The target is the S4 domain protein YaaA, from the Terrabacteria group: MKEVRISTEYITLGQFLKLAYIVDTGGQAKAFLADRSVYVNGEPENKRGKKLYKNDIIAVEGCGKFKITGN

The starting binder is an antibody Fv: VH: QVQLVQSGAEVKKPGSSVKVSCKASGYTFTSRTISWVRQAPGQGLEYLGIIYTRSGRANYNEKFKGRVTITADKSTSTAYMELSSLRSEDTAVYYCAREPLYNDNEEDFQLVWGQGTMVTVSS VL: DVVMTQSPLSLPVTLGQPASISCRSSQSVEKGGGHTYLYWFQQRPGQSPRRLIYEGSERDSGVPDRFSGSGSGTDFTLKISRVEAEDVGVYYCMQSLHFPRTFGQGTKLEIK

Computed backbone of the complex, before any changes:
């Protein structure tokens, strides 16, 4: 399981996709979520603005699972 | 059980079109993308394109110069690939494949292939 | 398009001996964050392809541990530690980072 380290209270799902190197831009994040399945803690999610917190598990179609970690 | 069942073999004349169906079962159709691949007799694998079943958007290999159209019908859980202006070089087995959701070795996340559809283009 | 070049194209092997297949891509198939978009498929005679390896080195479910994948960047290898009769078929590498997805030419594994 890959880790995405954040220094803030949360990041958005759109920010996560960029930080995990899944997309390069916010526009790409929107297109990705329209096309590909993403789950947050086992629940389907398609909104770029979804807040992700430490210990959240993100599953991304074609990319595997990620855990949000803090400093 | 996850299954992709394709339509039967077809014999076509040059210049005509073929439309191959791929009916999905055993999972939520809109949760995975579907890709199309072909294999000419005695040859390797060639990618045609992919459909994002939730949005209905498709991307095509430009090699086919706009001759390929890939669609999905959510109500029947079926993807379609249509190839127009058929040539003898289009004779191949055509496969649909369901893309995995996770890359973590669980069986629910394996790439699943249809059985293949032989399309023969001859005069 | 990214060109995937396999070597050898024909691979006769004695039962119980190791086999090794090379795959080289014309561009890196790795992305930041440790993502490797390199896959190995097996196609037995008369069958649909079956995925063996994903992420360059991860075995798919139900794949025997005698199959292993390794490599990085543009150079990848599939190894079979001890070839069995059921391993006869054609092996393909594929990349999925760069659209369109592209396959290697295939390596036909035969028992000699």
């Amino acid at each position: 399981m890959k880790e995405v380290r954040i220094s803030t209270e949360y990041i958005t799902l759109g920010q996560f996709l960029k930080l995990a190197y899944i997309v390069d831009t916010g526009g790409q994040a929107k297109a990705f979520l329209a096309d590909r399945s993403v789950y947050v803690n086992g629940e389907p999610e398609n909104k770029r603005g979804k807040k992700l917190y430490k210990n959240d598990i993100i599953a991304v179609e074609g990319c595997g699972k990620f855990k949000i970690t803090g400093n | 059980q996850v299954q992709l069942v394709q339509s039967g073999a077809e014999v076509k004349k040059p210049g005509s079109s073929v439309k191959v169906s791929c009916k999905a079962s055993g999972y939520t159709f809109t949760s995975r993308t579907i890709s199309w691949v072909r294999q000419a007799p005695g040859q390797g694998l060639e990618y045609l394109g992919i459909i994002y079943t939730r949005s209905g958007r498709a991307n095509y290999n430009e090699k086919f110069k706009g001759r390929v159209t890939i669609t999905a019908d959510k109500s029947t859980s079926t993807a379609y690939m249509e190839l127009s202006s058929l040539r003898s070089e289009d004779t191949a087995v055509y496969y649909c494949a369901r893309e995995p959701l996770y890359n973590d070795n669980e069986e629910d996340f394996q790439l699943v292939w249809g059985q293949g559809t032989m399309v023969t283009v001859s005069s | 398009d990214v060109v995937m070049t396999q070597s050898p194209l024909s691979l006769p092997v004695t039962l119980g001996q190791p086999a090794s297949i090379s795959c080289r891509s014309s561009q890196s198939v790795e992305k930041g964050g440790g993502h490797t978009y390199l896959y190995w498929f097996q196609q037995r005679p008369g069958q649909s392809p079956r995925r063996l390896i994903y992420e360059g080195s991860e075995r798919d479910s139900g794949v025997p541990d005698r199959f292993s994948g390794s490599g990085s960047g543009t150079d990848f290898t599939l190894k079979i530690s001890r070839v069995e009769a059921e391993d006869v078929g054609v092996y393909y590498c594929m990349q999925s980072l760069h659209f369109p997805r592209t396959f290697g030419q295939g390596t036909k594994l035969e028992i000699k």

The site spans helix (A20, L33 to D35), strands (K2, Y39, A59, V60, C63 to F66) and loops (including Y21, D24, R36, S37, N46 and E61). Target residues carry no prefix, while H: and L: mark the binder's heavy and light chains, each numbered sequentially. All structures and binding outcomes here are computed, and none has been tested experimentally.

## Candidate 1

Do H:S31A and H:Y52F tend to improve or spoil binding? They are predicted to spoil it. Each removes a hydroxyl, but neither this candidate nor the start docks reliably, so contacts cannot say why. The start remains the running best.

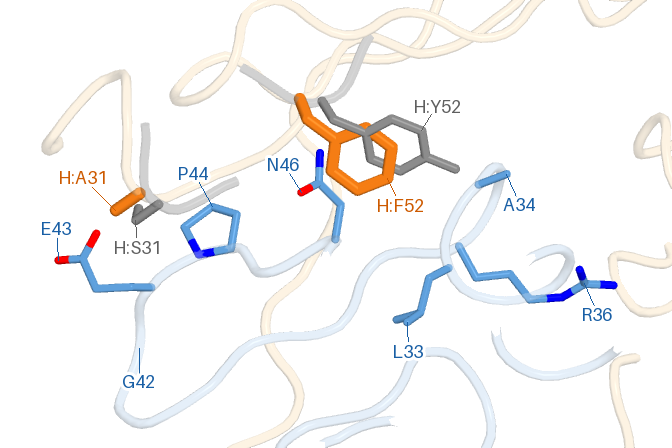
H:Y52F and H:S31A are overlaid near L33, R36 and N46, with old side chains gray, new ones orange and target residues blue. Only one of the repeated predictions is pictured each time, with dashes for its possible hydrogen bonds; the text goes by what most predictions agree on, which may be fewer bonds.

## Candidate 2

Which way does predicted affinity move with H:R54K? Upward, giving a new running best. A defined pose appears, with this CDR-H2 lysine resting against D35 and hydrogen-bonding to N46 and the backbones of L33 and R36. Its compact charged tip may fit among these oxygens better than arginine's broad one.

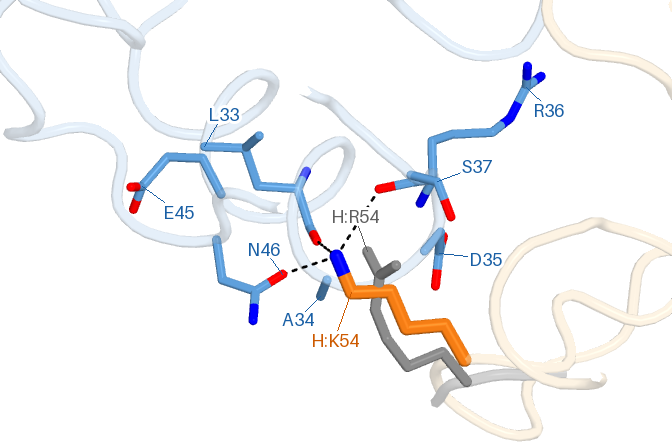
H:R54K is shown with L33, D35, R36 and N46.

## Candidate 3

Should we expect H:D104W with L:K31L to boost binding? No, expect a steep decline. H:D104 forms a salt bridge with K65, while L:K31 lies against Y21 and hydrogen-bonds to its backbone. The hydrophobic replacements remove both charges, and the pose becomes uncertain.

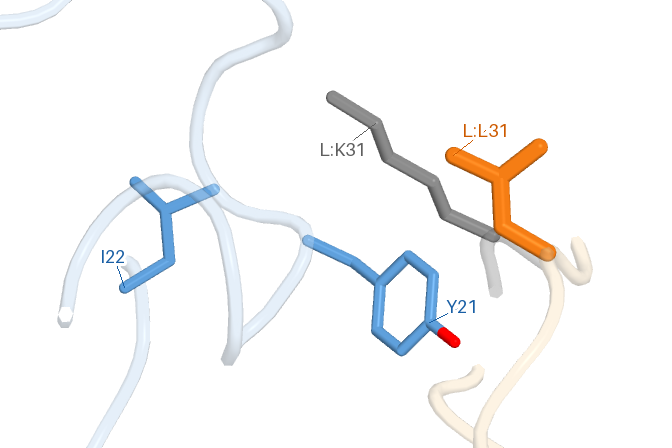
L:K31L is overlaid near Y21 and I22.

## Candidate 4

Do H:S31G and H:Y52L help or harm binding? They are predicted to harm it greatly, leaving no reliable pose. H:S31 bonds to S37 through its backbone, and H:Y52 rests on D35 and R36. Glycine may loosen the loop, and leucine may fit poorly in the ring's place.

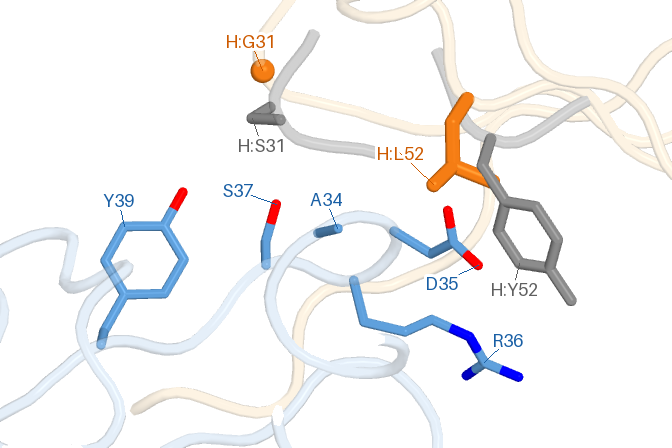
H:Y52L and H:S31G are overlaid near D35, R36 and S37.

## Candidate 5

Where does modeled affinity go with H:T33S and L:G34I? Sharply upward, and both join the running best. Serine keeps threonine's hydrogen bonds to E61 without its packing. Isoleucine keeps the backbone bond to K2 and adds nonpolar contact with A20 and Y21.

Elsewhere, H:L101 reaches A59 and V60, L:H35 bonds to K2, and L:K31 loses its bond to Y21. The added packing plausibly helps, though neither substitution is tested alone.

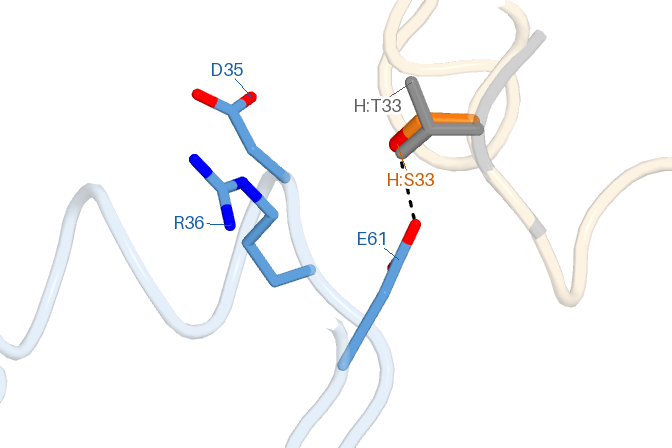
H:T33S is shown with D35, R36 and E61.

## Candidate 6

Is a boost likely from H:Y52L with L:G32K? No, a large drop is predicted, with no dependable pose. L:G32 only grazes Y21, whereas H:Y52 covers D35 and R36. Losing the ring is again a suspect, but the lysine may contribute.

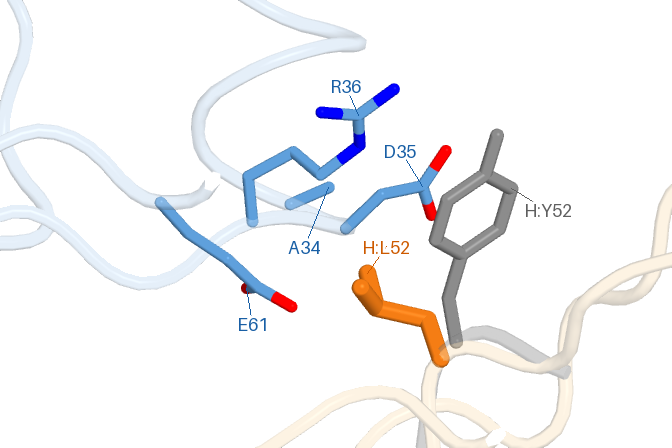
H:Y52L is overlaid near D35 and R36.

## Candidate 7

Does H:N103L improve or spoil predicted binding? It seems to do neither, so the running best stands. This CDR-H3 asparagine skims A59 and K65, while leucine settles against Y39 and A59. H:Y102 loses contact with G62, perhaps offsetting the gain.

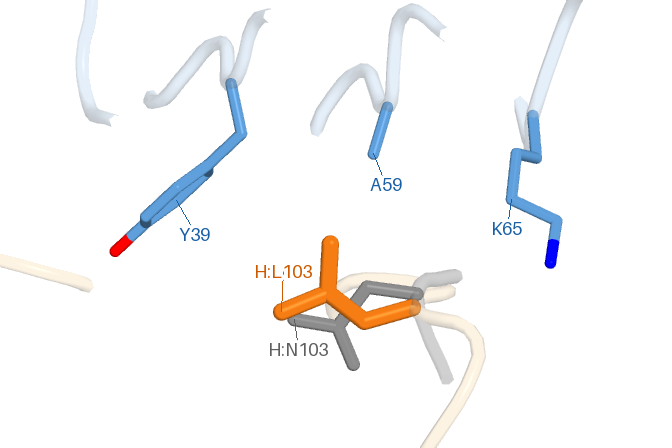
H:N103L is shown with Y39, A59 and K65.

## Candidate 8

In which direction does L:G32E shift computed affinity? Downward. Glutamate makes fuller contact with Y21 than glycine does, but L:I34 comes away from A20. A side chain here may disturb the shape of CDR-L1.

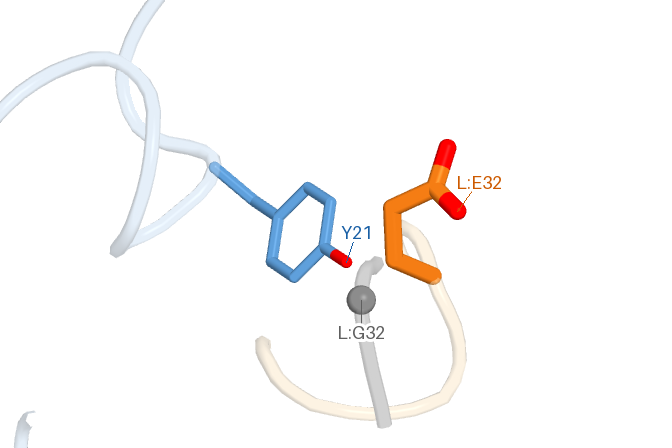
L:G32E is shown beside Y21.

## Candidate 9

Should H:Y52L with L:H35A strengthen binding? No, expect it to be far weaker, with no settled pose. Besides the ring on D35 and R36, this removes a histidine that touches Y21 and F66 and hydrogen-bonds to K2 and the A20 backbone. Alanine's methyl group cannot make such bonds.

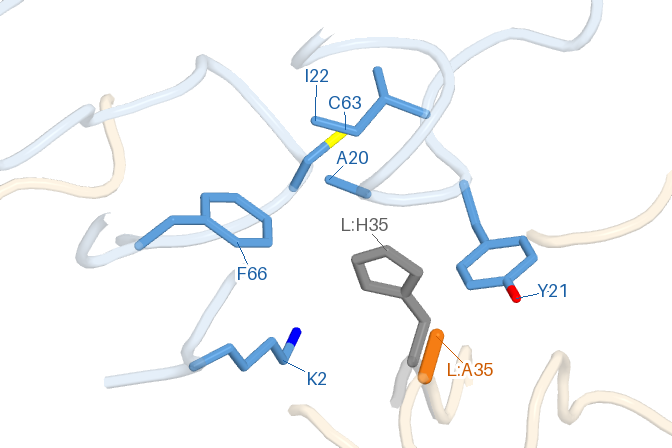
L:H35A is overlaid near K2, A20, Y21 and F66.

## Candidate 10

Does L:K31G help or hurt? It hurts predicted binding badly. In the running best, this lysine lies along Y21 and forms a salt bridge with D24. Glycine offers neither the long carbon chain nor the charge, which may be why the pose becomes unreliable.

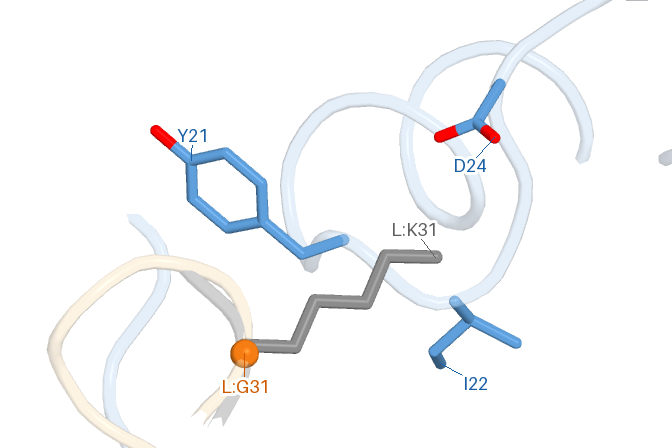
L:K31G is overlaid near Y21, I22 and D24.

## Candidate 11

Which way do L:I34M and L:H35W move modeled affinity? Downward. Methionine keeps A20 and Y21 and reaches F66, but loses the backbone bond to K2. Tryptophan sits against C63 and G64 without histidine's hydrogen bonds, suggesting it is too bulky for the original spot.

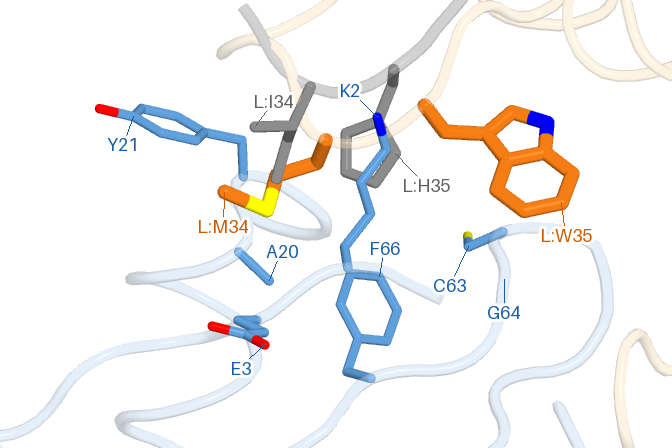
L:H35W and L:I34M are shown with K2, Y21, C63 and F66.

## Candidate 12

Can we expect a boost from H:Y52A with H:R57H? No, expect a severe decline and an uncertain pose. Alanine removes the ring over D35 and R36, and histidine, shorter and mostly neutral, is unlikely to sustain arginine's salt bridge with D35.

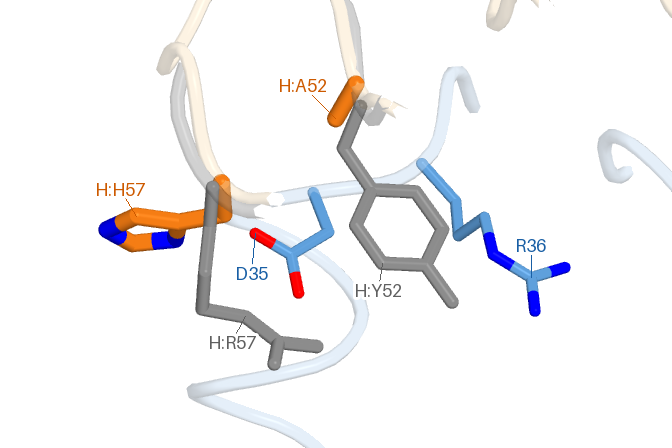
H:Y52A and H:R57H are overlaid near D35 and R36.

## Candidate 13

Does H:L101I make predicted binding better or worse? Apparently neither, and it is not kept. Isoleucine preserves leucine's contacts with Y39, A59, V60 and E61 and adds S37, while H:Y102 leaves G62. This patch seems to accept either hydrophobic shape.

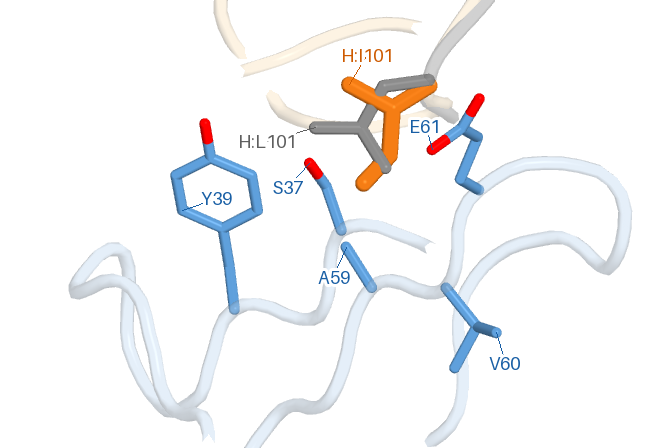
H:L101I is shown with S37, Y39, A59, V60 and E61.

## Candidate 14

Where do H:Y52F and L:H35F take computed affinity? Far downward. H:F52 still rests on D35 and R36, but L:F35 trades all of histidine's contacts for one with C63. The lost hydrogen bonds are a likely cause, although tyrosine's missing hydroxyl may also matter.

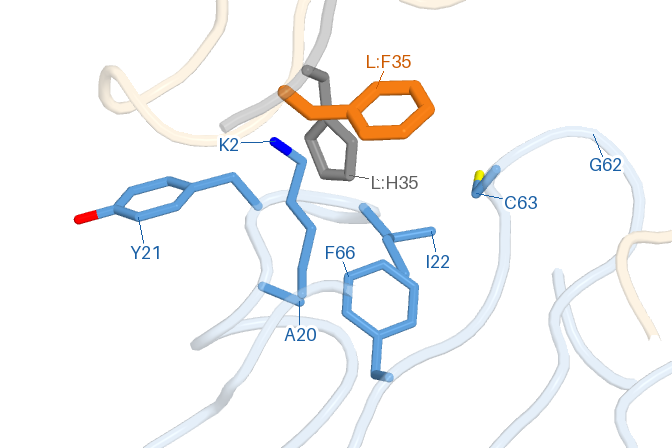
L:H35F is shown with K2, A20, Y21 and C63.

## Candidate 15

Should we expect H:D104F to boost binding? No, expect about the same, so aspartate stays. Its salt bridge with K65 gives way to a ring contact with G42. Either the bridge contributes little, as is common at exposed sites, or the new packing compensates.

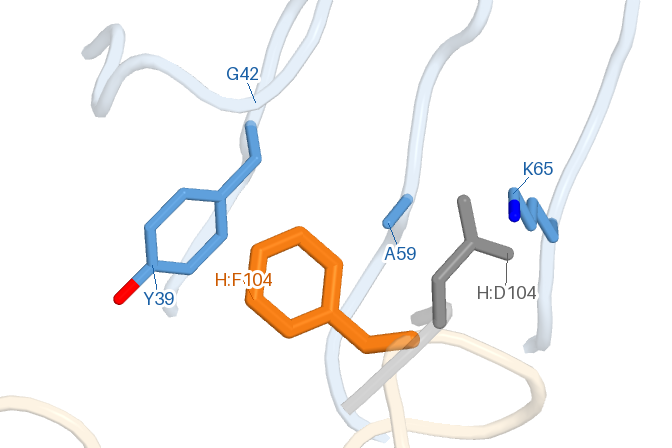
H:D104F is shown with G42 and K65.

## Candidate 16

Do H:E99H and L:I34Q improve or spoil binding? They are predicted to spoil it badly. Histidine, like glutamate, only brushes E61. Glutamine retains the K2 bond and Y21 contact but loses A20, and H:L101 leaves A59. Reduced nonpolar contact may be responsible, though the two substitutions cannot be separated.

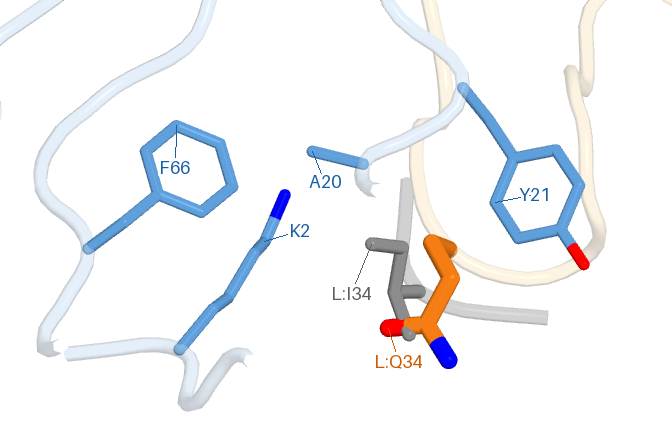
L:I34Q is shown with K2, A20 and Y21.

## Candidate 17

Which way does predicted affinity move with L:K31I? Steeply downward. Isoleucine still meets Y21 but cannot pair with D24, and L:I34 loses its hold on K2 and A20. Together with the glycine result, this suggests that lysine's charge and reach matter here.

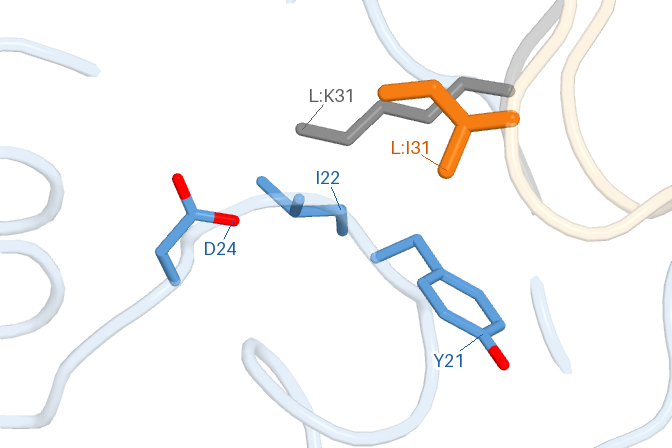
L:K31I is shown with Y21, I22 and D24.

## Candidate 18

Should H:L101I with H:N103L boost binding? Yes, a boost is predicted, and both are kept. H:I101 retains Y39 and E61, gains S37 and gives up A59 and V60, while H:L103 covers Y39 and A59. H:E99 closes in on E61, and H:Y102 leaves G62. Each substitution alone changes little, so the gain seems to come from how they share this surface.

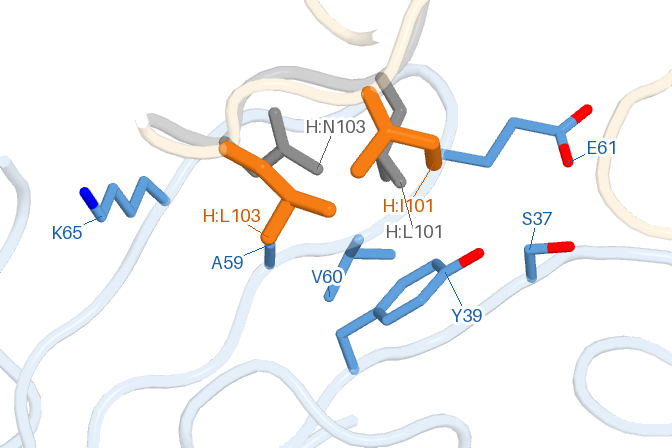
H:L101I and H:N103L are shown with S37, Y39, A59 and E61.

## What the predictions favor

The best design overall carries H:T33S, H:R54K, H:L101I, H:N103L and L:G34I, and is predicted to bind far better than the start: VH: QVQLVQSGAEVKKPGSSVKVSCKASGYTFTSRSISWVRQAPGQGLEYLGIIYTKSGRANYNEKFKGRVTITADKSTSTAYMELSSLRSEDTAVYYCAREPIYLDNEEDFQLVWGQGTMVTVSS VL: DVVMTQSPLSLPVTLGQPASISCRSSQSVEKGGIHTYLYWFQQRPGQSPRRLIYEGSERDSGVPDRFSGSGSGTDFTLKISRVEAEDVGVYYCMQSLHFPRTFGQGTKLEIK

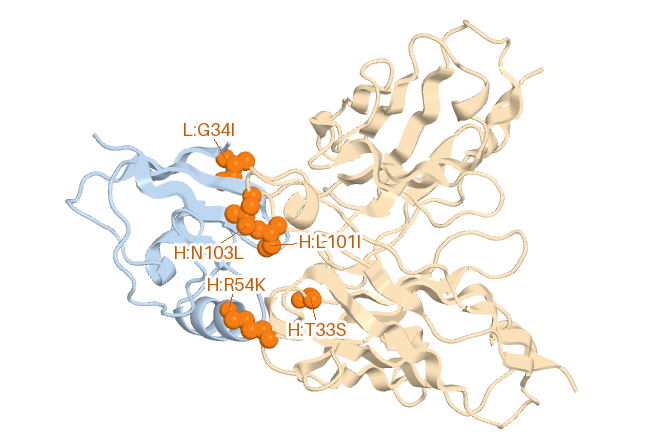
The final complex shows the target in pale blue and the binder in pale orange, with substituted side chains as orange spheres.

Around D35 and R36, the predictions favor lysine at H:54 for hydrogen bonding, alongside the H:Y52 ring and the H:R57 salt bridge. Over Y39 and A59, they favor the hydrophobic pair H:I101 and H:L103, with a small hydroxyl side chain at H:33 bonding to nearby E61. H:104 is more permissive, accepting aspartate or phenylalanine.

Around Y21, they favor a long positive side chain at L:31 to reach D24, a branched hydrophobic one at L:34 to cover A20, and histidine at L:35 to combine packing with hydrogen bonds.

They argue against removing the lysine at L:31 or placing glutamate at L:32. Replacing H:Y52, H:R57 or L:H35 also looks unfavorable, although that evidence comes only from paired substitutions.